The surface covered by the binder combined helices and strands bearing aromatic and aliphatic side chains with an aspartate-rich loop, a loop of small residues and the start of the chain. It belonged to a Barstar (barnase inhibitor) domain-containing protein from Actinomycetes, and the binder was an antibody Fv. All structures and binding effects described here were computed, not measured.

Target sequence: MSYDLAVWEGQRPTDNRSAGRVFEDLYDRFLDDDDAVHPPTERISAFVGALLNRWRDATEDVEEASPWAAGPLICGAGGPLVYLPLRWDRAEEASAYVADLADSMGLVCFDVQENGLRP

Starting heavy chain (HC) and light chain (LC): VH: EVQLVQSGAEVKKPGASVKVSCKASGYKFFLSSMHWVRQAPGQGLEWIGGIRLVSNEIYYRRKFQGRVTMTADTSTSTVYMELSSLRSEDTAVYYCARGKFDYKRGITYPDYWGQGTLVTVSS VL: DVQVTQSPSSLSASVGDRVTITCRSSQSLLDSYGDNPLSWYLHKPGKAPQLLIYDASNRASGVPDRFSGSGSGTDFTLTISSLQPEDFATYYCLQYYEPPFTFGQGTKVEIK

Predicted structure:
């Protein structure tokens, strides 16, 4: 089981219900589109890079020290959206870090488990 | 277009192991699941197990627990199924099949299938 | 574990016939999202299975509209409104409400 976050580039939704609808729309358009490849935006790529500066990518994490449930992390990105699976046993620390970093970079962070914005 | 290309047919003796590969293309491999399903001669389809790639959660049908190992290599978009301690009743066509990622449910129904791999176990 | 049982085990039919296959689950498949995670497949010897229907009633991309699925809870039906030569095959239902996923035993549709 993983603790999943979504981070995206765009206007912050006004409440959790609208955030859930924005997430579903972005997911359908950029991650669930079998007909096209959607490269991540420069800001999403930079965000993923910043996460990997804090914790090594799952593919390079021989000692299981990183909180990423799967990788490479960039493979979960499409256009303005990245989907981030966290190891369940690391989720409290890692989700807080991801949310804080997203906020500092002007990105929206959505908690898929709680169906709500972070913070 | 979604494609799943499996490794070639295998002939094995009882007690051996077989490892079948399934290379995926045309979709976000990371955000998917992969199923393994077999059909023995004269029998119906039988689900063996599946892997939720985004979390590395693996599910096996109980009768295969202890004999089957599923692994994935995201860098090559390939999933493997290894079945050990082979018996003659393991003779079957083995299919991989993609499960579309559903962030609400995790692992979902097979939608796109590989071409199948015949594994024959005979003495 | 959830089990699914198909009826009939086989049937004989002619081109143009209406064919109905049922699938019964050992427990309700209606989930908390209001969906029924049950799918239908067509399988011919020497070919990979083909998805026809997902979530009980949704036709998969590229599947002709003569195929329809219905039902909720424990009882589900696949209907072929006018059988075509390429439809002679074995049909399977699959529950994906929870692992382990389980197929029905299959329904063979043969030429009369």
């Amino acid at each position: 089981m993983s603790y999943d976050l979504a981070v995206w580039e765009g206007q912050r939704p006004t409440d959790n219900r609208s955030a859930g609808r924005v997430f579903e729309d972005l997911y359908d358009r950029f991650l669930d589109d079998d007909d096209a490849v959607h490269p991540p935006t420069e800001r999403i790529s930079a965000f993923v890079g910043a996460l990997l500066n804090r914790w090594r990518d799952a593919t390079e994490d021989v000692e299981e020290a990183s909180p990423w449930a799967a990788g490479p992390l960039i493979c979960g990105a499409g256009g303005p959206l990245v989907y981030l699976p966290l190891r369940w046993d690391r989720a409290e620390e890692a989700s807080a870090y991801v949310a804080d970093l997203a906020d500092s970079m002007g990105l929206v962070c959505f908690d898929v488990q709680e169906n709500g914005l972070r913070p | 277009e979604v494609q799943l290309v499996q490794s070639g047919a295998e002939v094995k003796k009882p007690g051996a192991s077989v490892k079948v590969s399934c290379k995926a293309s045309g979709y976000k491999f990371f955000l998917s699941s992969m199923h393994w399903v077999r059909q023995a001669p004269g029998q119906g389809l039988e689900w063996i197990g599946g892997i939720r790639l985004v979390s590395n959660e693996i599910y096996y049908r109980r009768k295969f627990q202890g004999r089957v190992t599923m692994t994935a290599d995201t860098s090559t978009s390939t999933v493997y199924m290894e079945l050990s301690s082979l018996r003659s009743e393991d003779t079957a066509v083995y299919y991989c099949a993609r499960g579309k990622f559903d962030y609400k449910r995790g692992i979902t129904y097979p939608d796109y299938w590989g071409q199948g791999t015949l594994v024959t176990v005979s003495s | 574990d959830v089990q699914v049982t198909q009826s009939p085990s086989s049937l004989s039919a002619s081109v143009g016939d209406r064919v109905t296959i049922t699938c019964r689950s050992s427990q309700s498949l209606l989930d908390s999202y209001g969906d029924n995670p049950l799918s239908w497949y067509l399988h011919k010897p020497g070919k990979a299975p083909q998805l026809l229907i997902y979530d009980a009633s949704n036709r998969a991309s590229g599947v002709p509209d003569r195929f329809s699925g219905s039902g909720s809870g424990t009882d589900f039906t696949l209907t072929i409104s006018s059988l075509q030569p390429e439809d002679f095959a074995t049909y399977y239902c699959l529950q994906y409400y929870e692992p382990p996923f389980t197929f029905g035993q299959g329904t063979k549709v043969e030429i009369k």

Numbering runs sequentially along each chain, not by an antibody scheme. Binder residues carry a chain label, and unlabelled residues are the target's. Each trial modified the template, meaning the best design up to that point.

The first trial made HC K28N/L31F/Y109P. HC Lys28 had touched Leu31 and hydrogen-bonded to the Ala77 backbone, HC Leu31 had rested against Leu31 and Tyr83, and HC Tyr109 had no stable contact. The predicted effect on binding was about null, and the template stayed. HC Phe31 reached Tyr27 and Gly76 as well, but HC Asn28 lost the hydrogen bond, so gains and losses may have cancelled.

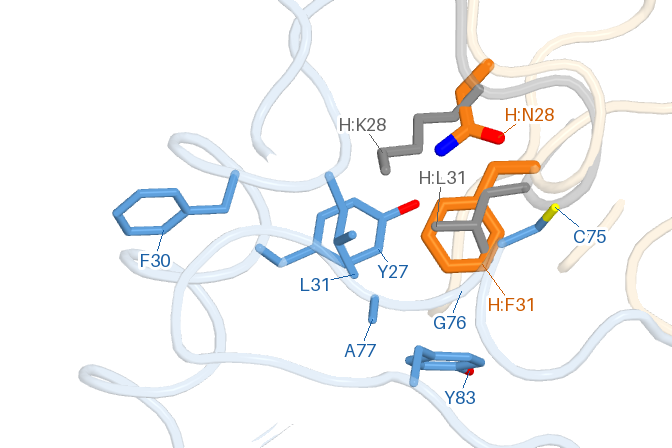
HC K28N/L31F near Tyr27, Leu31, Ala77 and Tyr83, with old side chains gray, new ones orange and target residues blue. Here and below, any dashes link polar atoms that lie close in one sampled model; a bond that most other predictions lack is treated as absent in the text.

HC G106R replaced a CDR-H3 glycine that had no lasting contact. The modelled interaction benefited, and this variant became the template. HC Arg106 formed a salt bridge with Asp4 and hydrogen bonds to the side chain and backbone of Ser2. Its length and positive charge probably let it reach polar groups that glycine could not.

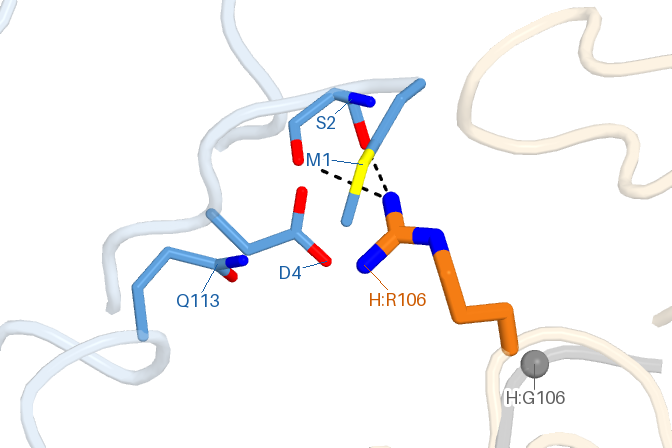
HC G106R beside target Met1, Ser2 and Asp4.

HC R106A then exchanged this partner of Ser2 and Asp4 for alanine. Carrying it, the binder was predicted to be greatly impaired relative to the template. Alanine held neither residue, which suggested that the arginine's polar bonds mattered.

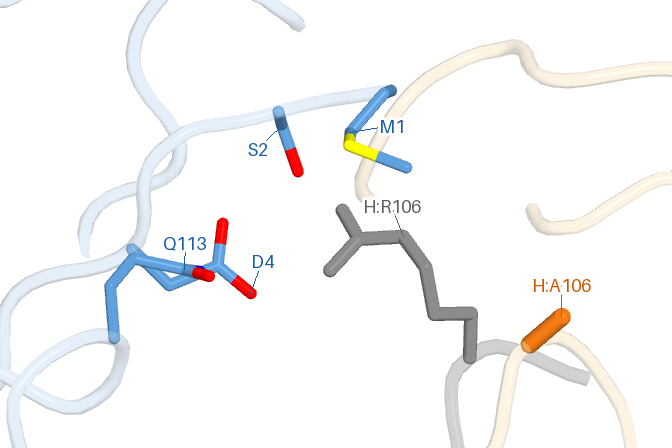
HC R106A beside target Met1, Ser2 and Asp4.

In CDR-H2, HC R52H replaced an arginine that also paired with Asp4 and hydrogen-bonded to Tyr83. It yielded a binder expected to grip far less firmly than the template. Histidine made no steady contact, although this trial alone could not show whether losing arginine or introducing histidine was responsible.

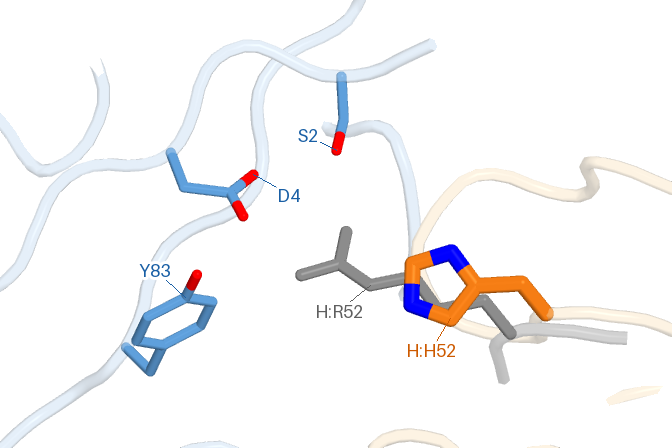
HC R52H with target Ser2, Asp4 and Tyr83.

The next change was HC G26E/K104G/R106M. HC Gly26 had grazed Asp34, HC Lys104 had lightly touched Glu24, and HC Arg106 had held Ser2 and Asp4. The computed hold was much looser. HC Glu26 put a negative charge near Asp34, and the other two positions lost contact. Adding an acid and removing two bases probably suited this acidic surface poorly, though no single substitution could be blamed.

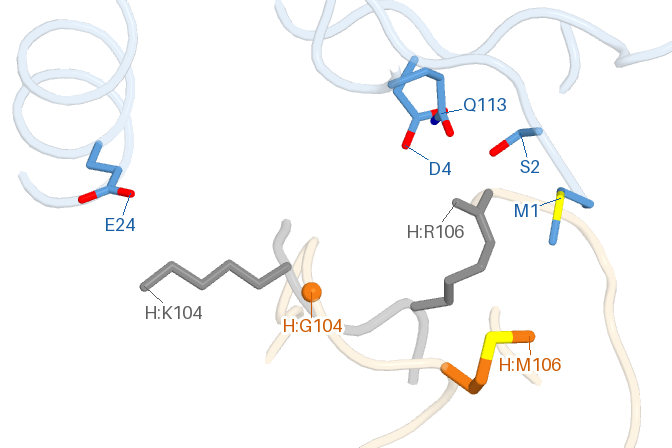
HC K104G/R106M with target Ser2, Asp4 and Glu24.

HC E57Q altered a glutamate that lay against Met1 and hydrogen-bonded to the backbones of Met1 and Ser2. The predicted effect was strongly unfavorable. Glutamine only brushed Met1, and HC Arg106 lost a hydrogen bond to Ser2. A charged carboxylate was probably the better acceptor for these backbone groups.

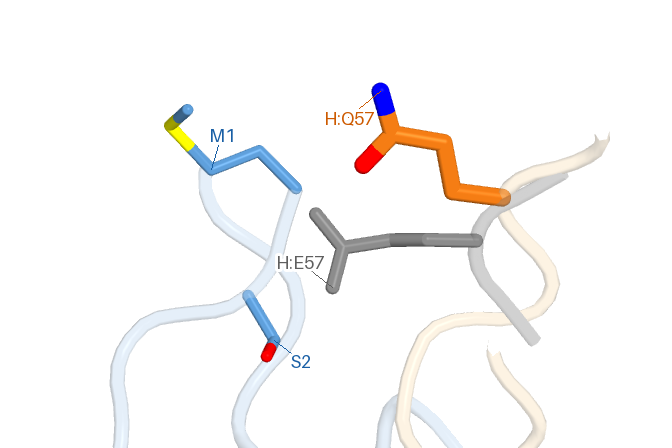
HC E57Q next to target Met1 and Ser2.

HC S55R enlarged a serine that had skimmed Ser2, Ala69, Ala70 and Pro85. The modelled interaction suffered severely. The binder could not be placed with confidence, so no new contacts could be read. Arginine may have been too large for the space among those neighbours.

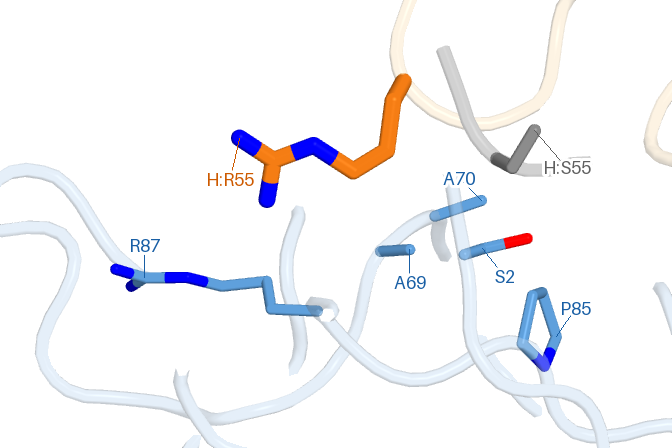
HC S55R among target Ser2, Ala69, Ala70, Pro85 and Arg87.

HC L31A/Y103F/R106N changed three contact residues together. HC Leu31 had met Leu31 and Gly76, HC Tyr103 had nestled among Phe23, Tyr27 and Tyr83, and HC Arg106 had bonded to Ser2 and Asp4. With these substitutions, predicted binding was greatly impaired. No reliable arrangement of the complex emerged. Losing the arginine probably contributed, given the alanine result there, but the effects could not be separated.

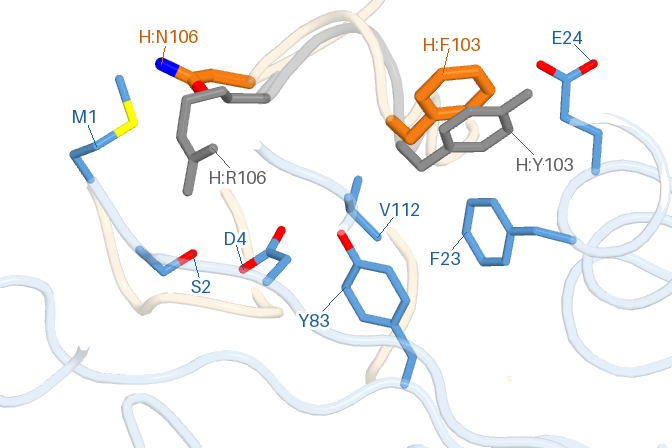
HC Y103F/R106N with target Ser2, Asp4, Phe23 and Tyr83.

HC R52I returned to the arginine that engaged Asp4 and Tyr83. It gave a binder expected to grip about as firmly as the template, which was kept. Like histidine, isoleucine made no stable contact, so the arginine's bonds appeared dispensable in this template. The contacts did not explain why histidine had fared so much worse.

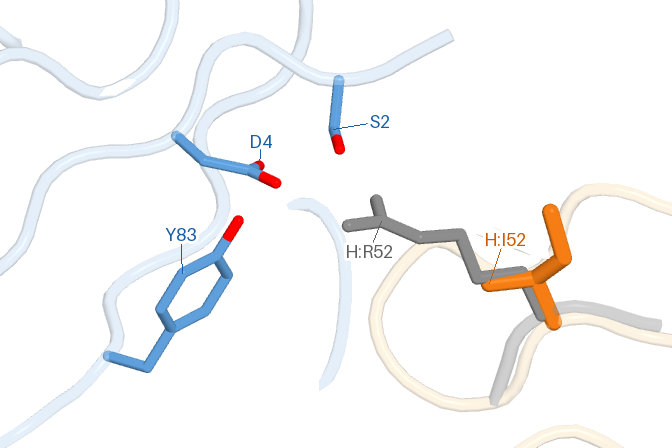
HC R52I with target Ser2, Asp4 and Tyr83.

In CDR-H1, HC F30L changed a ring that lay across Ala70, Gly71, Cys75 and Gly76. The computed hold was looser. Leucine retained only Gly71 and Cys75. Small residues leave backbone exposed, and a flat ring probably covered such a surface better than a branched chain did.

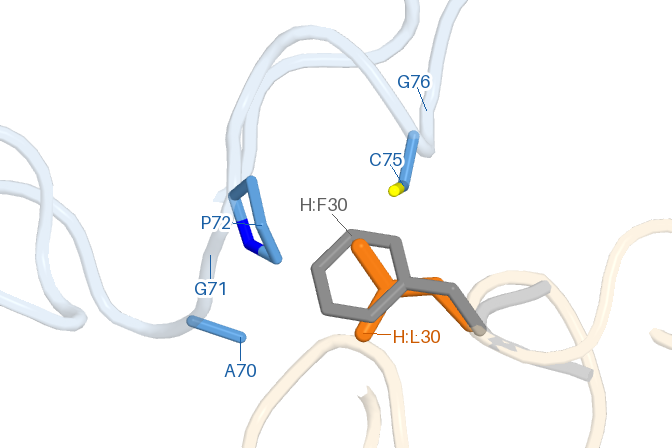
HC F30L against target Ala70, Gly71, Cys75 and Gly76.

HC E57N put a shorter, neutral residue in place of the glutamate bonded to Met1 and Ser2. Its predicted effect was highly unfavorable. Asparagine lost the backbone hydrogen bonds and scarcely reached Met1. Because glutamine had also lost them while preserving length, charge seemed the likelier requirement.

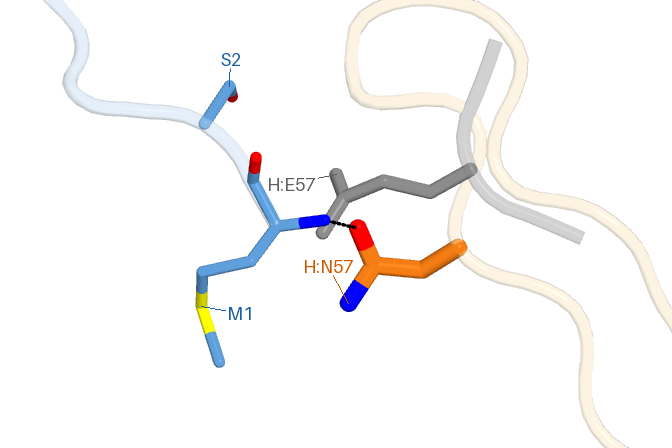
HC E57N next to target Met1 and Ser2.

HC R106T placed a short hydroxyl-bearing side chain where arginine had engaged Ser2 and Asp4. The modelled interaction suffered greatly. Threonine found no steady partner, and the salt bridge from HC Arg52 to Asp4 also disappeared. Polarity without reach or charge was apparently insufficient.

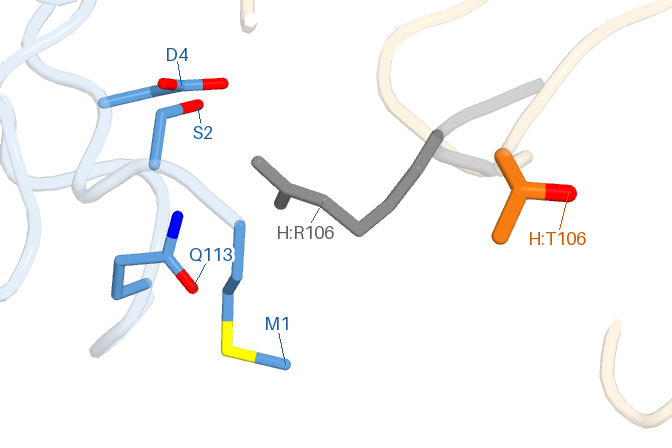
HC R106T beside target Met1, Ser2 and Asp4.

HC L31I moved the branch point of a side chain that touched Leu31 and Gly76. Carrying it, the binder was improved in predicted binding and became the template. HC Ile31 contacted Leu31 and Tyr83, while HC Lys28 gained a hydrogen bond to the Cys75 backbone and HC Thr74 settled against Cys75. Leucine had also reached Tyr83 in poorer variants, so the gain may have reflected a better fit of the surrounding region.

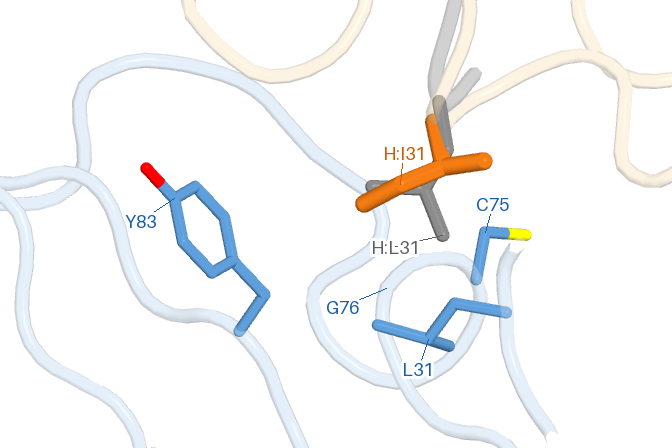
HC L31I among target Leu31, Cys75, Gly76 and Tyr83.

HC G26N/R52I/P110I came next. HC Gly26 had grazed Asp34, HC Arg52 had bonded to Ser2, Asp4 and Tyr83, and HC Pro110 had no stable contact. The computed hold was tighter, and all three substitutions entered the template. HC Asn26 lightly touched the loop from Asp33 to Val37, while neither isoleucine made steady contact. HC Lys100 gained a salt bridge to Asp34, although HC Asp111 also came near that like charge and some packing elsewhere was lost. A better fit to the acidic loop may have helped, but no single substitution could be credited, and HC R52I alone had earlier been about neutral.

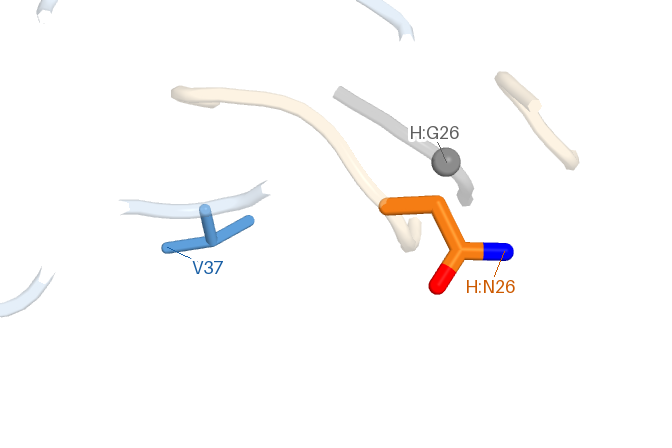
HC G26N near target Val37.

HC I31P replaced the isoleucine now resting on Tyr27, Leu31 and Tyr83. The predicted effect on binding was strongly unfavorable. Proline only brushed Tyr27 and Leu31, and the backbone of HC Phe101 lost its hydrogen bond to Tyr27. Proline probably filled the site poorly and may have constrained the loop.

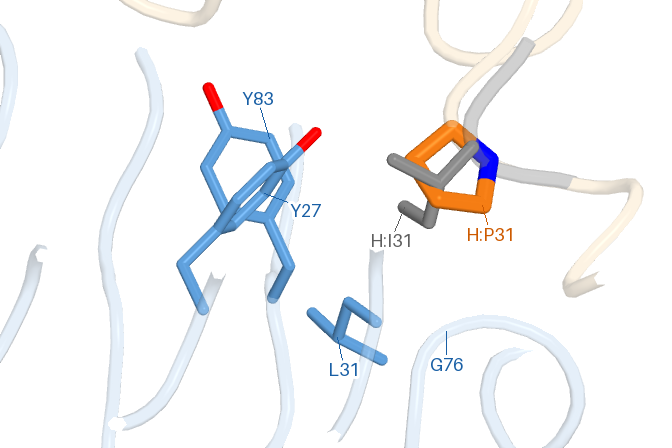
HC I31P among target Tyr27, Leu31 and Tyr83.

HC V54W/F101N/Y103M altered three neighbours of Tyr83. HC Val54 had also touched Pro85, the HC Phe101 backbone had bonded to Tyr27, and HC Tyr103 had met Phe23, Tyr27 and Val112. The modelled interaction suffered heavily. HC Trp54 kept Pro85, HC Asn101 grazed Tyr27, and HC Met103 lay against Phe23, Glu24 and Tyr27. None still packed against Tyr83, a plausible shared cause of the decline.

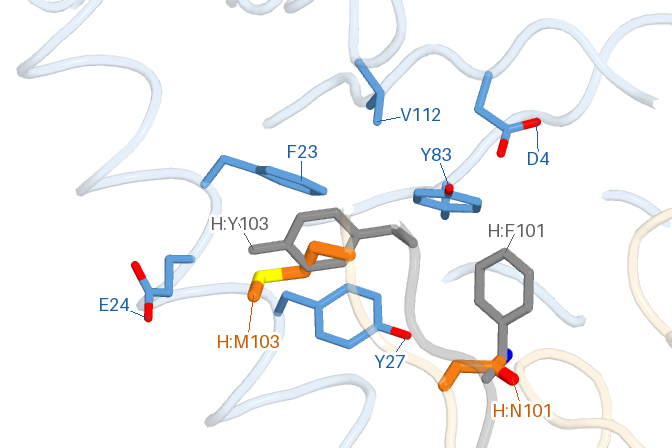
HC F101N/Y103M with target Phe23, Glu24, Tyr27 and Tyr83.

HC I31Y introduced a phenol ring where isoleucine had contacted Tyr27, Leu31 and Tyr83. It yielded a binder expected to grip much less firmly than the template. Tyrosine kept Leu31 and Tyr83 and hydrogen-bonded to the Gly76 backbone, but left Tyr27, while HC Lys28 and HC Val2 lost packing on Leu31 and Asp34, respectively. It may have displaced its neighbours, though bulk alone was a doubtful explanation, since phenylalanine had been tolerated here in an earlier combination.

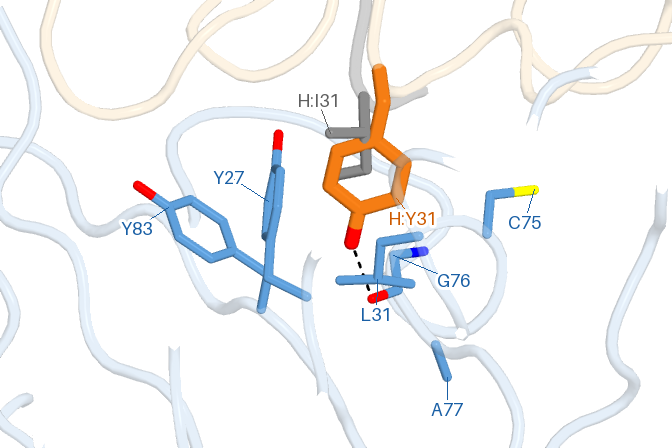
HC I31Y among target Tyr27, Leu31, Gly76 and Tyr83.

The best design overall carried HC G26N/L31I/R52I/G106R/P110I, with the LC unchanged. It was predicted to bind far better than the start, and its interface was modelled with confidence.

Final sequences: VH: EVQLVQSGAEVKKPGASVKVSCKASNYKFFISSMHWVRQAPGQGLEWIGGIILVSNEIYYRRKFQGRVTMTADTSTSTVYMELSSLRSEDTAVYYCARGKFDYKRRITYIDYWGQGTLVTVSS VL: DVQVTQSPSSLSASVGDRVTITCRSSQSLLDSYGDNPLSWYLHKPGKAPQLLIYDASNRASGVPDRFSGSGSGTDFTLTISSLQPEDFATYYCLQYYEPPFTFGQGTKVEIK

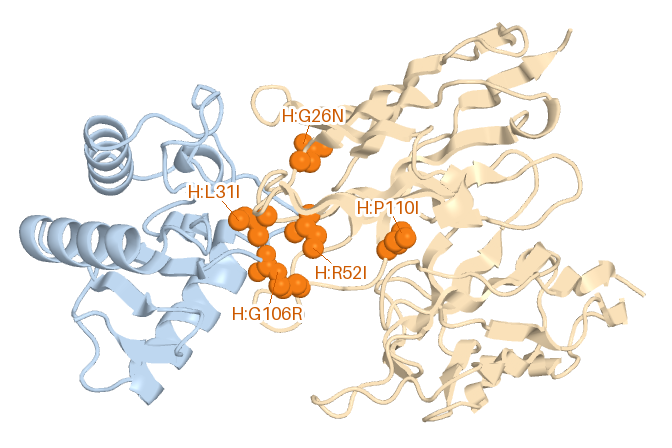
The whole final complex, with the target pale blue, the binder pale orange and side chains that differ from the start as orange spheres.

The predictions favored an HC interface with a nonpolar centre and charged edges. In the centre, they preferred a flat aromatic ring at HC position 30, over Ala70, Gly71, Cys75 and Gly76, and isoleucine at HC position 31, against Tyr27, Leu31 and Tyr83. HC Val54, HC Phe101 and HC Tyr103 completed the packing around Tyr83, though they were changed only in combinations. At the edges, the predictions favored arginine at HC position 106 for Ser2 and Asp4, and glutamate at HC position 57 beside Met1. HC Arg98, HC Lys100 and HC Lys104 supplied positive charge for Asp32, Asp34 and Glu24, but were not tested individually.

The choices to avoid, by these predictions, were uncharged residues at HC position 106, amides at HC position 57, leucine at HC position 30, proline or tyrosine at HC position 31, arginine in place of the small HC Ser55, and histidine at HC position 52, where isoleucine was tolerated.